Q: The target is a response regulator receiver domain-containing protein from Chryseobacterium, and the binder is a nanobody, each numbered sequentially.

Target: MKKEYLNVILADDNEGNLILFKNILQEFKVQVKVKTFCNGKDLMTYLNENIVVPEVVFLNYYLPLKNSMECLSEIKSDQKFDPMTIIVFNEDLSYEQEEEAFVTGANVIMKTPDNYRDMKKSITDIISITWQYHTSGLNKNNFIMKV

Starting nanobody: QVQLQESGGGLVAAGGSLRLSCAASGNTDKLYIMGWYRQAPGKERELVASILYGGRADYADSVKGRFTISRDNAKNTVYLAMASLKPEDTAVYYCAARDGSIAFRGVYLESLYDYWGQGTQVTVSS

Modelled complex:
């Protein structure tokens, strides 16, 4: 069956970010279904209890209750989640935080732009790559490269 | 817009070394990722190496341990140091850069790069 939509998770405790991401994702020609979480505990409860594995997870580096690197480690410890594309993002990532995220298993780092146009470009690029992976037979190794 | 200019290509004997440079000019404050691709005659263009603004580098398996990518952010220049060159490394080498604020782990799809140089020929003689 042809894939008709992407399931996208957004984890961020900033309400403005949640609204901005949703607005951008709603502008896509590709159907995107978005579910949001404002803390790491609720995110992990959902992922562990849900049979459906989302295609994309946007994970703010800073999350309350269970921090983002703990969430990422748990995700990467379960092969069920291997197909997921995980983006770690924040406005102000240090080089050490970027390296930590990549080593822990992030596929993408997004230094969150401060304007709508650049934000939309970044999110559009991420969604386009993920969609290409599912519809054109893109080599998964090129998208999630072993280091 | 951004312009990329490669230099440093040429003819070298097998086992030799070359250092490629790519200077970026124009509106370069958004070049978070830069990289090198190569295309041998009759083959598809392939990634050689990529480097993030912060210095994290990723390499194709065929060049790991022999090639080193680096960048000088003050000069907006990326370098490819190539050692232990083999005839199989013969290709046109292209510098590429991505506009925007995302970084992908590892080898990146060609379609993600916004800017490309004209290419520089590297020929490795046996």
């Amino acid at each position: 069956m042809k894939k008709e939509y992407l399931n996208v998770i957004l984890a961020d405790d900033n309400e403005g970010n949640l609204i901005l991401f949703k607005n951008i994702l709603q502008e896509f020609k590709v159907q995107v279904k978005v579910k949001t979480f404002c803390n790491g505990k609720d995110l992990m409860t959902y992922l562990n209890e849900n049979i459906v594995v989302p295609e994309v997870v946007f994970l703010n580096y800073y999350l309350p209750l269970k921090n983002s690197m703990e969430c990422l480690s748990e995700i990467k410890s379960d092969q069920k989640f291997d197909p997921m594309t995980i983006i770690v993002f924040n406005e102000d990532l240090s080089y050490e935080q970027e390296e930590e995220a990549f080593v822990t298993g992030a596929n993408v780092i997004m230094k969150t732009p401060d304007n709508y146009r650049d934000m939309k470009k970044s999110i559009t690029d991420i969604i386009s790559i993920t969609w290409q992976y599912h519809t054109s037979g893109l080599n998964k190794n090129n998208f999630i490269m072993k280091v | 817009q951004v312009q990329l200019q490669e230099s440093g290509g040429g003819l070298v004997a097998a086992g030799g070394s070359l250092r490629l440079s790519c200077a970026a000019s124009g509106n370069t404050d958004k070049l978070y990722i830069m990289g090198w691709y190569r295309q041998a005659p009759g083959k598809e263009r392939e990634l050689v190496a990529s480097i993030l603004y912060g210095g994290r580098a990723d390499y194709a398996d065929s060049v790991k341990g022999r090639f080193t990518i680096s960048r000088d952010n003050a000069k907006n220049t990326v370098y490819l140091a190539m050692a232990s060159l083999k005839p199989e490394d013969t290709a046109v080498y292209y510098c590429a850069a991505r506009d925007g604020s995302i970084a992908f782990r590892g080898v990146y799809l060609e379609s993600l790069y916004d800017y490309w140089g004209q290419g520089t020929q590297v020929t490795v003689s046996s």

A: All structures and binding effects here are computed from predicted interfaces, not measured.

Q: What happens when the nanobody's CDR3 takes Arg98 to Tyr, Gly106 to Phe and Ser111 to Asn?

A: The combination is predicted to strengthen binding and becomes the current lead. Arg98 paired with target Asp125 but sat near the like-charged Lys121. Tyrosine hydrogen-bonds to Asp125 without that repulsion, which may help, though no edit is isolated. The new Phe106 makes no steady contact, and Asn111 only grazes target Gln132.

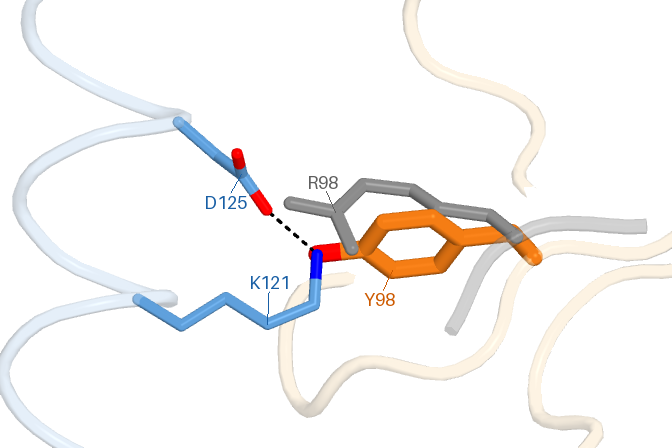
Arg98 to Tyr near target Lys121 and Asp125, with the old side chain gray, the new one orange and target residues blue. The close-ups each come from a single predicted structure, whose polar contacts are dashed; the text follows the consensus of the predictions, so the two can differ.

Q: And Ile102 to Val, in CDR3?

A: Predicted binding is essentially unchanged, so the current lead stays. The shorter valine still rests against target Ser122 and Ile126 but loses Val108 and Met110, suggesting those two contacts are dispensable.

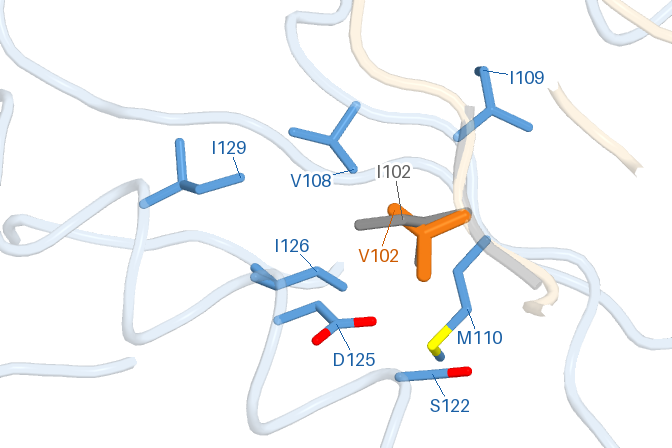
Ile102 to Val among target Val108, Met110, Ser122 and Ile126.

Q: What about Tyr53 to Leu in CDR2, with Ser101 to Val and Leu112 to Asn in CDR3?

A: They are predicted to weaken binding sharply and are dropped. Tyr53 lay against target Tyr95, Ser101 shared a backbone hydrogen bond with target Lys111, and Leu112 covered target Ile129. Polar asparagine may suit that greasy spot poorly, but no reliable pose emerges to show it.

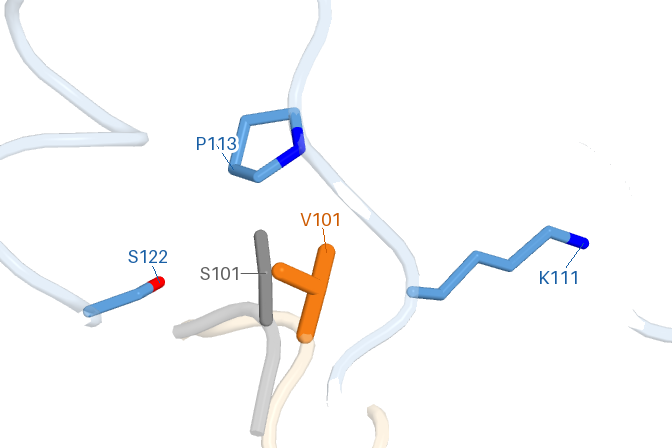
Ser101 to Val near target Lys111, Pro113 and Ser122.

Q: Tyr32 to Arg in CDR1, plus Asp99 to Asn and Ile102 to Tyr?

A: This design is expected to weaken binding greatly and is discarded. Tyr32 hydrogen-bonded to target Glu98, while Asp99 only brushed Lys121. Tyrosine may be too bulky for Ile102's niche beside target Ile126, though the new placement is uncertain.

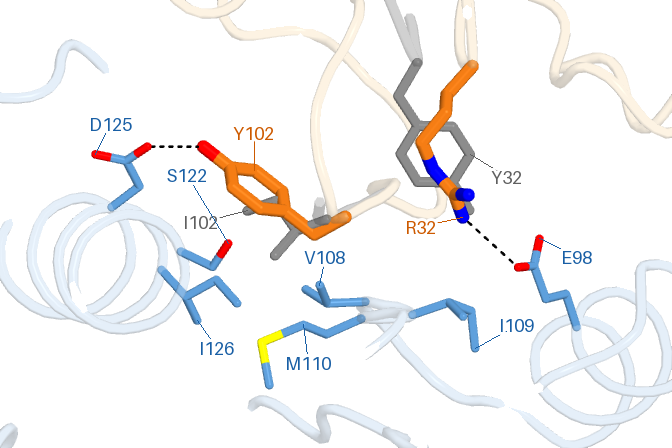
Ile102 to Tyr and Tyr32 to Arg, with target Glu98, Ser122 and Ile126.

Q: How do Tyr32 to His, Ala57 to Ile and Ile102 to Thr fare?

A: The prediction is that they weaken binding severely, so none is kept. Ala57, in CDR2, had no steady contact. Threonine resembles valine in shape but brings a hydroxyl into largely hydrophobic surroundings, a possible cost that the unresolved pose cannot confirm.

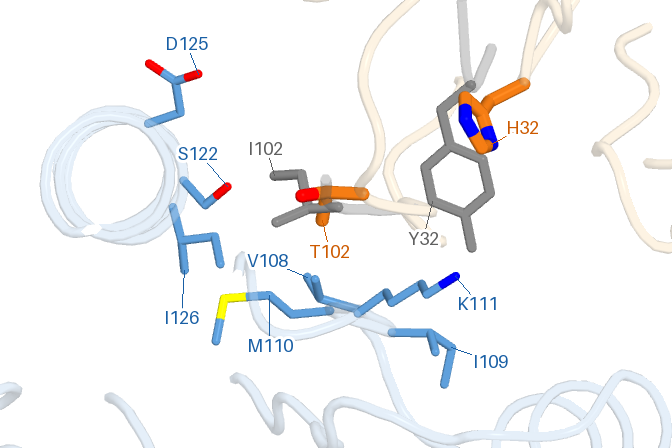
Ile102 to Thr and Tyr32 to His, with target Met110, Lys111 and Ile126.

Q: Suppose Tyr32 to His comes with Asp58 to Tyr and Ala103 to Asn?

A: That set is predicted to weaken binding heavily and is left behind, with no dependable pose. Asp58 had no lasting contact, but Ala103 touched target Phe102 and paired its backbone with the target's strand at Ile109. Asparagine might crowd that pairing.

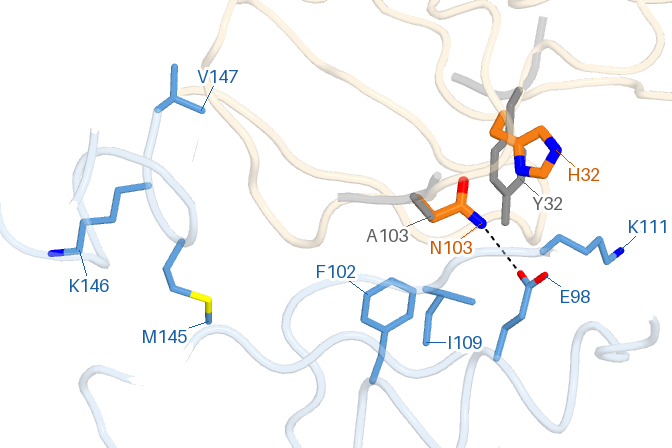
Ala103 to Asn and Tyr32 to His, with target Glu98, Phe102 and Ile109.

Q: And Leu52 to Arg and Gly54 to Ala in CDR2, with Ala103 to Ser?

A: These are predicted to weaken binding, so the current lead stands. Leu52 and Gly54 only skimmed target Glu98 and Tyr95. Both polar replacements for Ala103 appear in poorer designs, hinting that it should stay nonpolar, but neither is isolated or confidently placed.

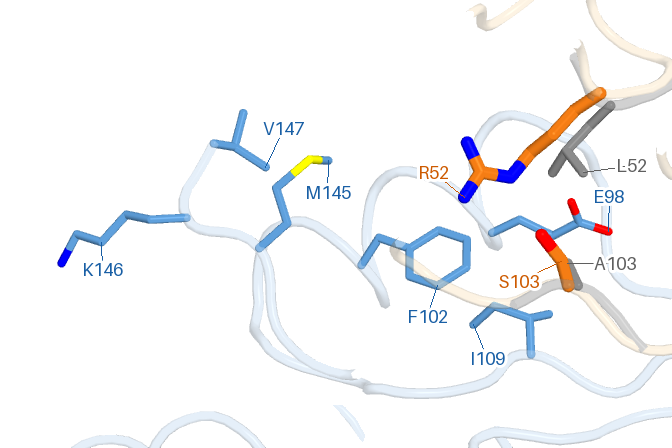
Ala103 to Ser and Leu52 to Arg, with target Glu98, Phe102 and Ile109.

Q: What of Asp29 to Phe in CDR1, with Ile102 to Val and Leu109 to Phe?

A: Together they are predicted to strengthen binding substantially, and all three enter the current lead. Leu109 touched target Ile129, whereas phenylalanine spreads across Gln132, Tyr133, Ser136 and Leu138. The binder's Ala103 and Phe104 also gain packing. Val102 was neutral alone and position 29 makes no steady contact either way, so the ring at 109 is a plausible but unproven cause.

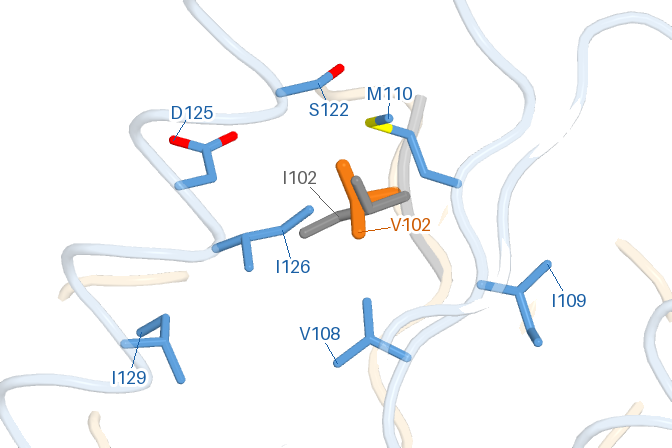
Ile102 to Val beside target Ser122 and Ile126.

Q: Arg105 to Met, in CDR3?

A: This single edit is predicted to weaken binding markedly and is not kept. Methionine still meets target Phe102 and makes a backbone hydrogen bond with Asn107, but loses Met145. The binder's Ala103, Tyr108 and Phe109 each lose a contact too, so arginine's length and charged tip may help seat the whole loop.

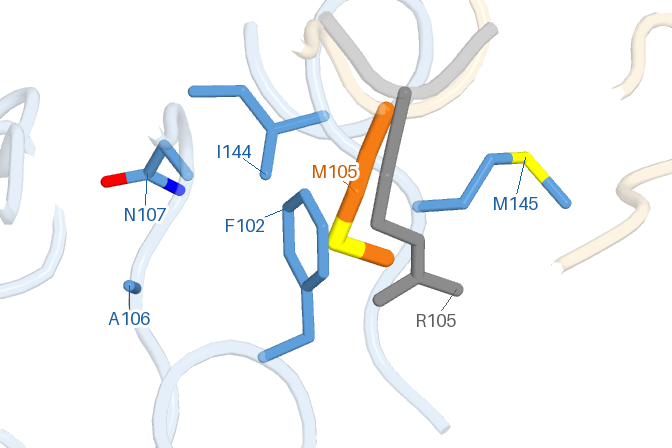
Arg105 to Met near target Phe102, Asn107 and Met145.

Q: What about Arg56 to Tyr, Arg105 to Phe and Val107 to Ala?

A: They are computed to weaken binding drastically and are set aside, with no trustworthy pose. Tyrosine cannot reproduce the salt bridge from CDR2's Arg56 to target Glu99, and alanine offers less to target Ile129 than Val107 did. Losing Arg105 might alone suffice.

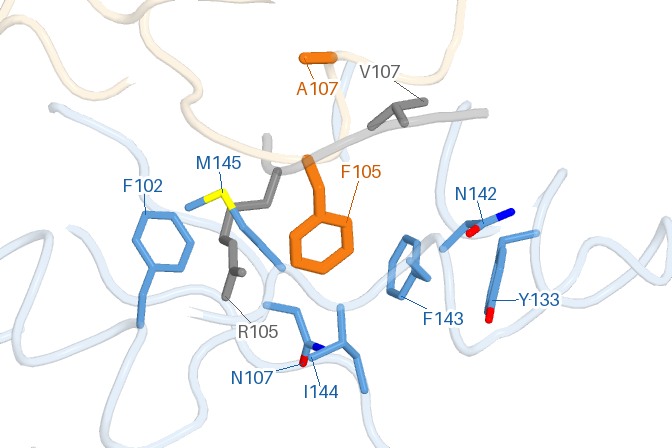
Arg105 to Phe and Val107 to Ala, with target Phe102, Phe143 and Met145.

Q: And Tyr32 to Gln on its own?

A: It is predicted to strengthen binding and joins the current lead. The contacts don't explain why: the hydrogen bond to target Glu98 disappears, glutamine finds no steady partner, and Ala103 stops touching target Phe102. Losing Tyr32 therefore need not have caused the earlier setbacks.

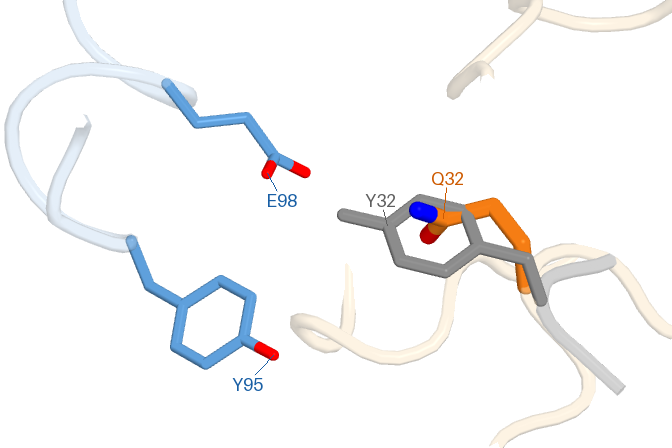
Tyr32 to Gln near target Tyr95 and Glu98.

Q: How about Tyr59 to Ser in CDR2, with Ser101 to Gln and Asn111 to Thr?

A: The trio is expected to strengthen binding, giving a new current lead. Ser101 hydrogen-bonded to target Ser122, while the longer glutamine reaches Asp118, both bonding to it and lying against it. That may help, though the credit cannot be divided. Thr111 preserves a hydrogen bond to target Gln132, and position 59 has no steady contact.

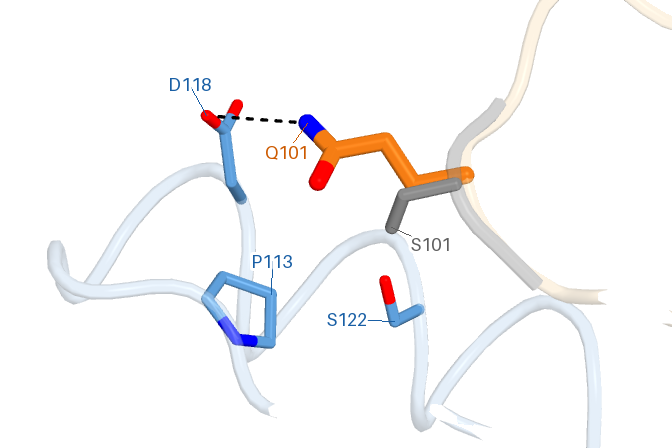
Ser101 to Gln near target Pro113, Asp118 and Ser122.

Q: Tyr53 to Arg, Tyr108 to His and Leu112 to Ile?

A: These are predicted to weaken binding and go no further. Position 53 still grazes target Tyr95, and 112 still covers Ile129. Tyr108 scarcely met target Met145, whereas His108 touches Asn142 and bonds through the backbone to Tyr133. Target Asp118 gains a salt bridge from the binder's Lys30 but loses Gln101's hydrogen bond, perhaps a poor trade.

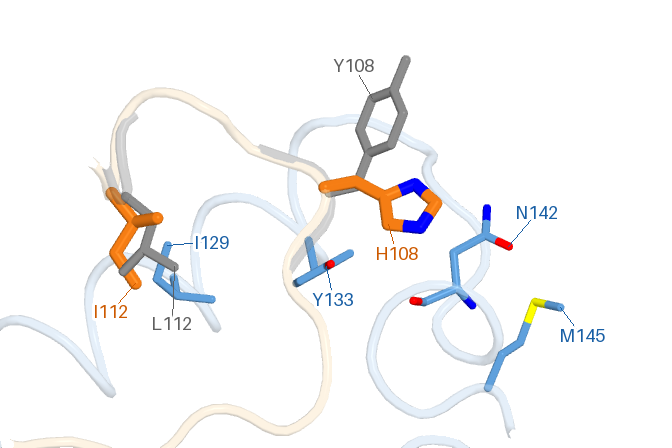
Tyr108 to His and Leu112 to Ile, with target Ile129, Tyr133 and Asn142.

Q: What follows from Tyr98 to Leu, Tyr108 to Arg and Leu112 to Arg?

A: The design is predicted to weaken binding considerably and is dropped. Leucine cannot make Tyr98's hydrogen bond to target Asp125, and Arg112 would bring charge to hydrophobic Ile129. Either could matter, but the pose is too uncertain to tell.

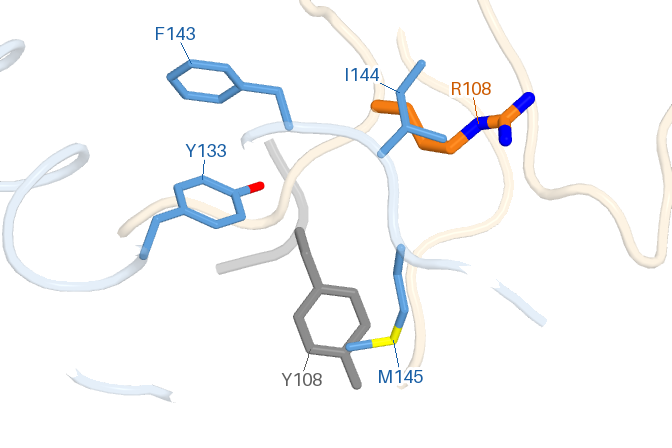
Tyr108 to Arg, laid onto the earlier design's pose, near target Tyr133, Phe143 and Met145.

Q: And Val102 to Gln, Arg105 to Ile and Phe106 to Met?

A: They are expected to weaken binding steeply, so the current lead holds. No convincing pose forms. Glutamine puts a polar group by target Ile126, isoleucine lacks Arg105's means of hydrogen-bonding to target Phe102's backbone, and methionine replaces the ring on target Ile144.

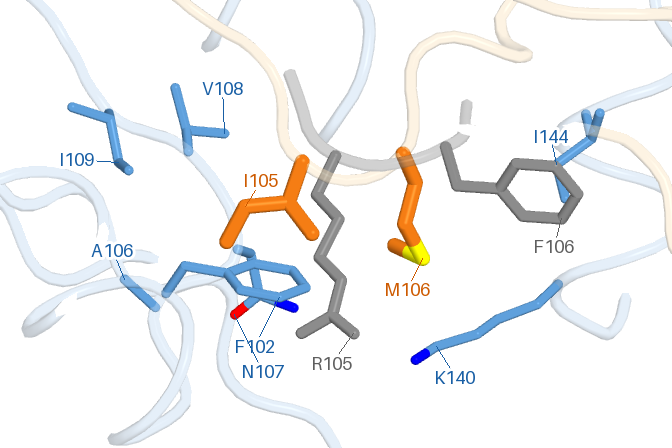
Arg105 to Ile and Phe106 to Met, with target Phe102, Asn107 and Ile144.

Q: What about Tyr108 to Pro, Phe109 to Leu and Leu112 to Ile?

A: The combination is predicted to weaken binding greatly and is not adopted. Leu109 keeps target Gln132 and Tyr133 but loses Leu138. Pro108 has no steady contact and may distort the loop, where Ala103 and Phe104 lose packing. Gains such as Ile112 touching target Asp125 and the binder's Asp114 pairing with Lys121 apparently do not compensate.

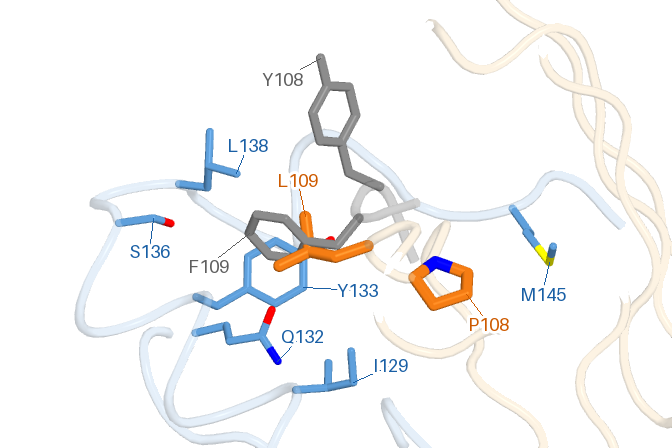
Phe109 to Leu and Tyr108 to Pro, with target Gln132, Tyr133 and Leu138.

Q: And Leu112 to Met?

A: It is predicted to weaken binding, so leucine stays. Both side chains rest on target Ile129, leaving the difference unexplained by contacts.

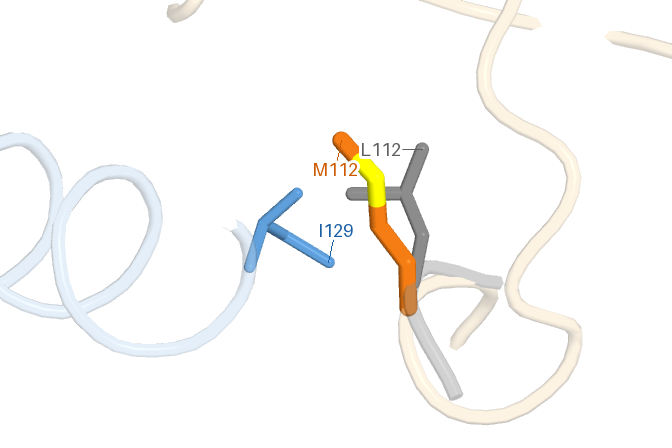
Leu112 to Met beside target Ile129.

Q: Which design comes out best overall?

A: The current lead, predicted to bind far more strongly than the start, with a confidently modelled interface. It carries Phe29, Gln32, Ser59, Tyr98, Gln101, Val102, Phe106, Phe109 and Thr111.

Final nanobody: QVQLQESGGGLVAAGGSLRLSCAASGNTFKLQIMGWYRQAPGKERELVASILYGGRADSADSVKGRFTISRDNAKNTVYLAMASLKPEDTAVYYCAAYDGQVAFRFVYFETLYDYWGQGTQVTVSS

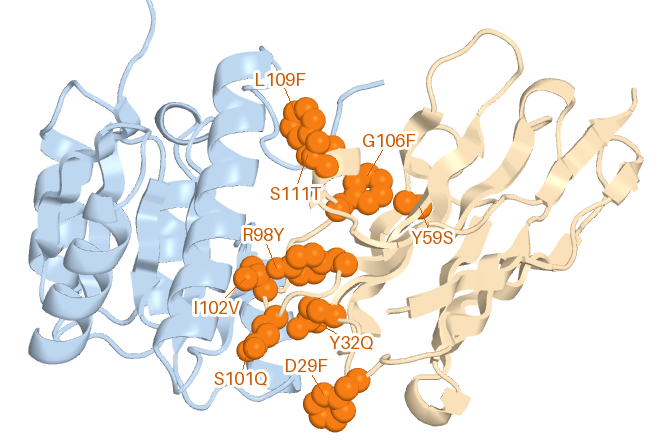
The final complex, with the target pale blue, the binder pale orange and side chains that differ from the start as orange spheres.

Q: What does this target want from a binder?

A: The predictions favor a CDR3 that pairs backbones with target Ile109 and Asn107, through Ala103 and Arg105, and covers the neighboring hydrophobic surface. That means compact valine or isoleucine at 102 against target Ile126, Phe104 among Val108, Ile126, Ile129 and Phe143, and Val107 and Leu112 on Ile129. Rings at 106 and 109 reach target Ile144 and the Tyr133 and Leu138 patch.

Around that core, they favor neutral hydrogen-bonding side chains: Tyr98 to target Asp125, Gln101 to Asp118 and Thr111 to Gln132. In CDR2, Leu52 and Arg56 rest on target Phe102, with Arg56 also pairing with Glu99. Glutamine is preferred to tyrosine at 32.

The clearest edits to avoid are methionine for Arg105 or Leu112. Polar or bulky residues at 102 and 103, charged or polar ones at 112, and proline at 108 also look unfavorable, though that evidence comes only from combined edits.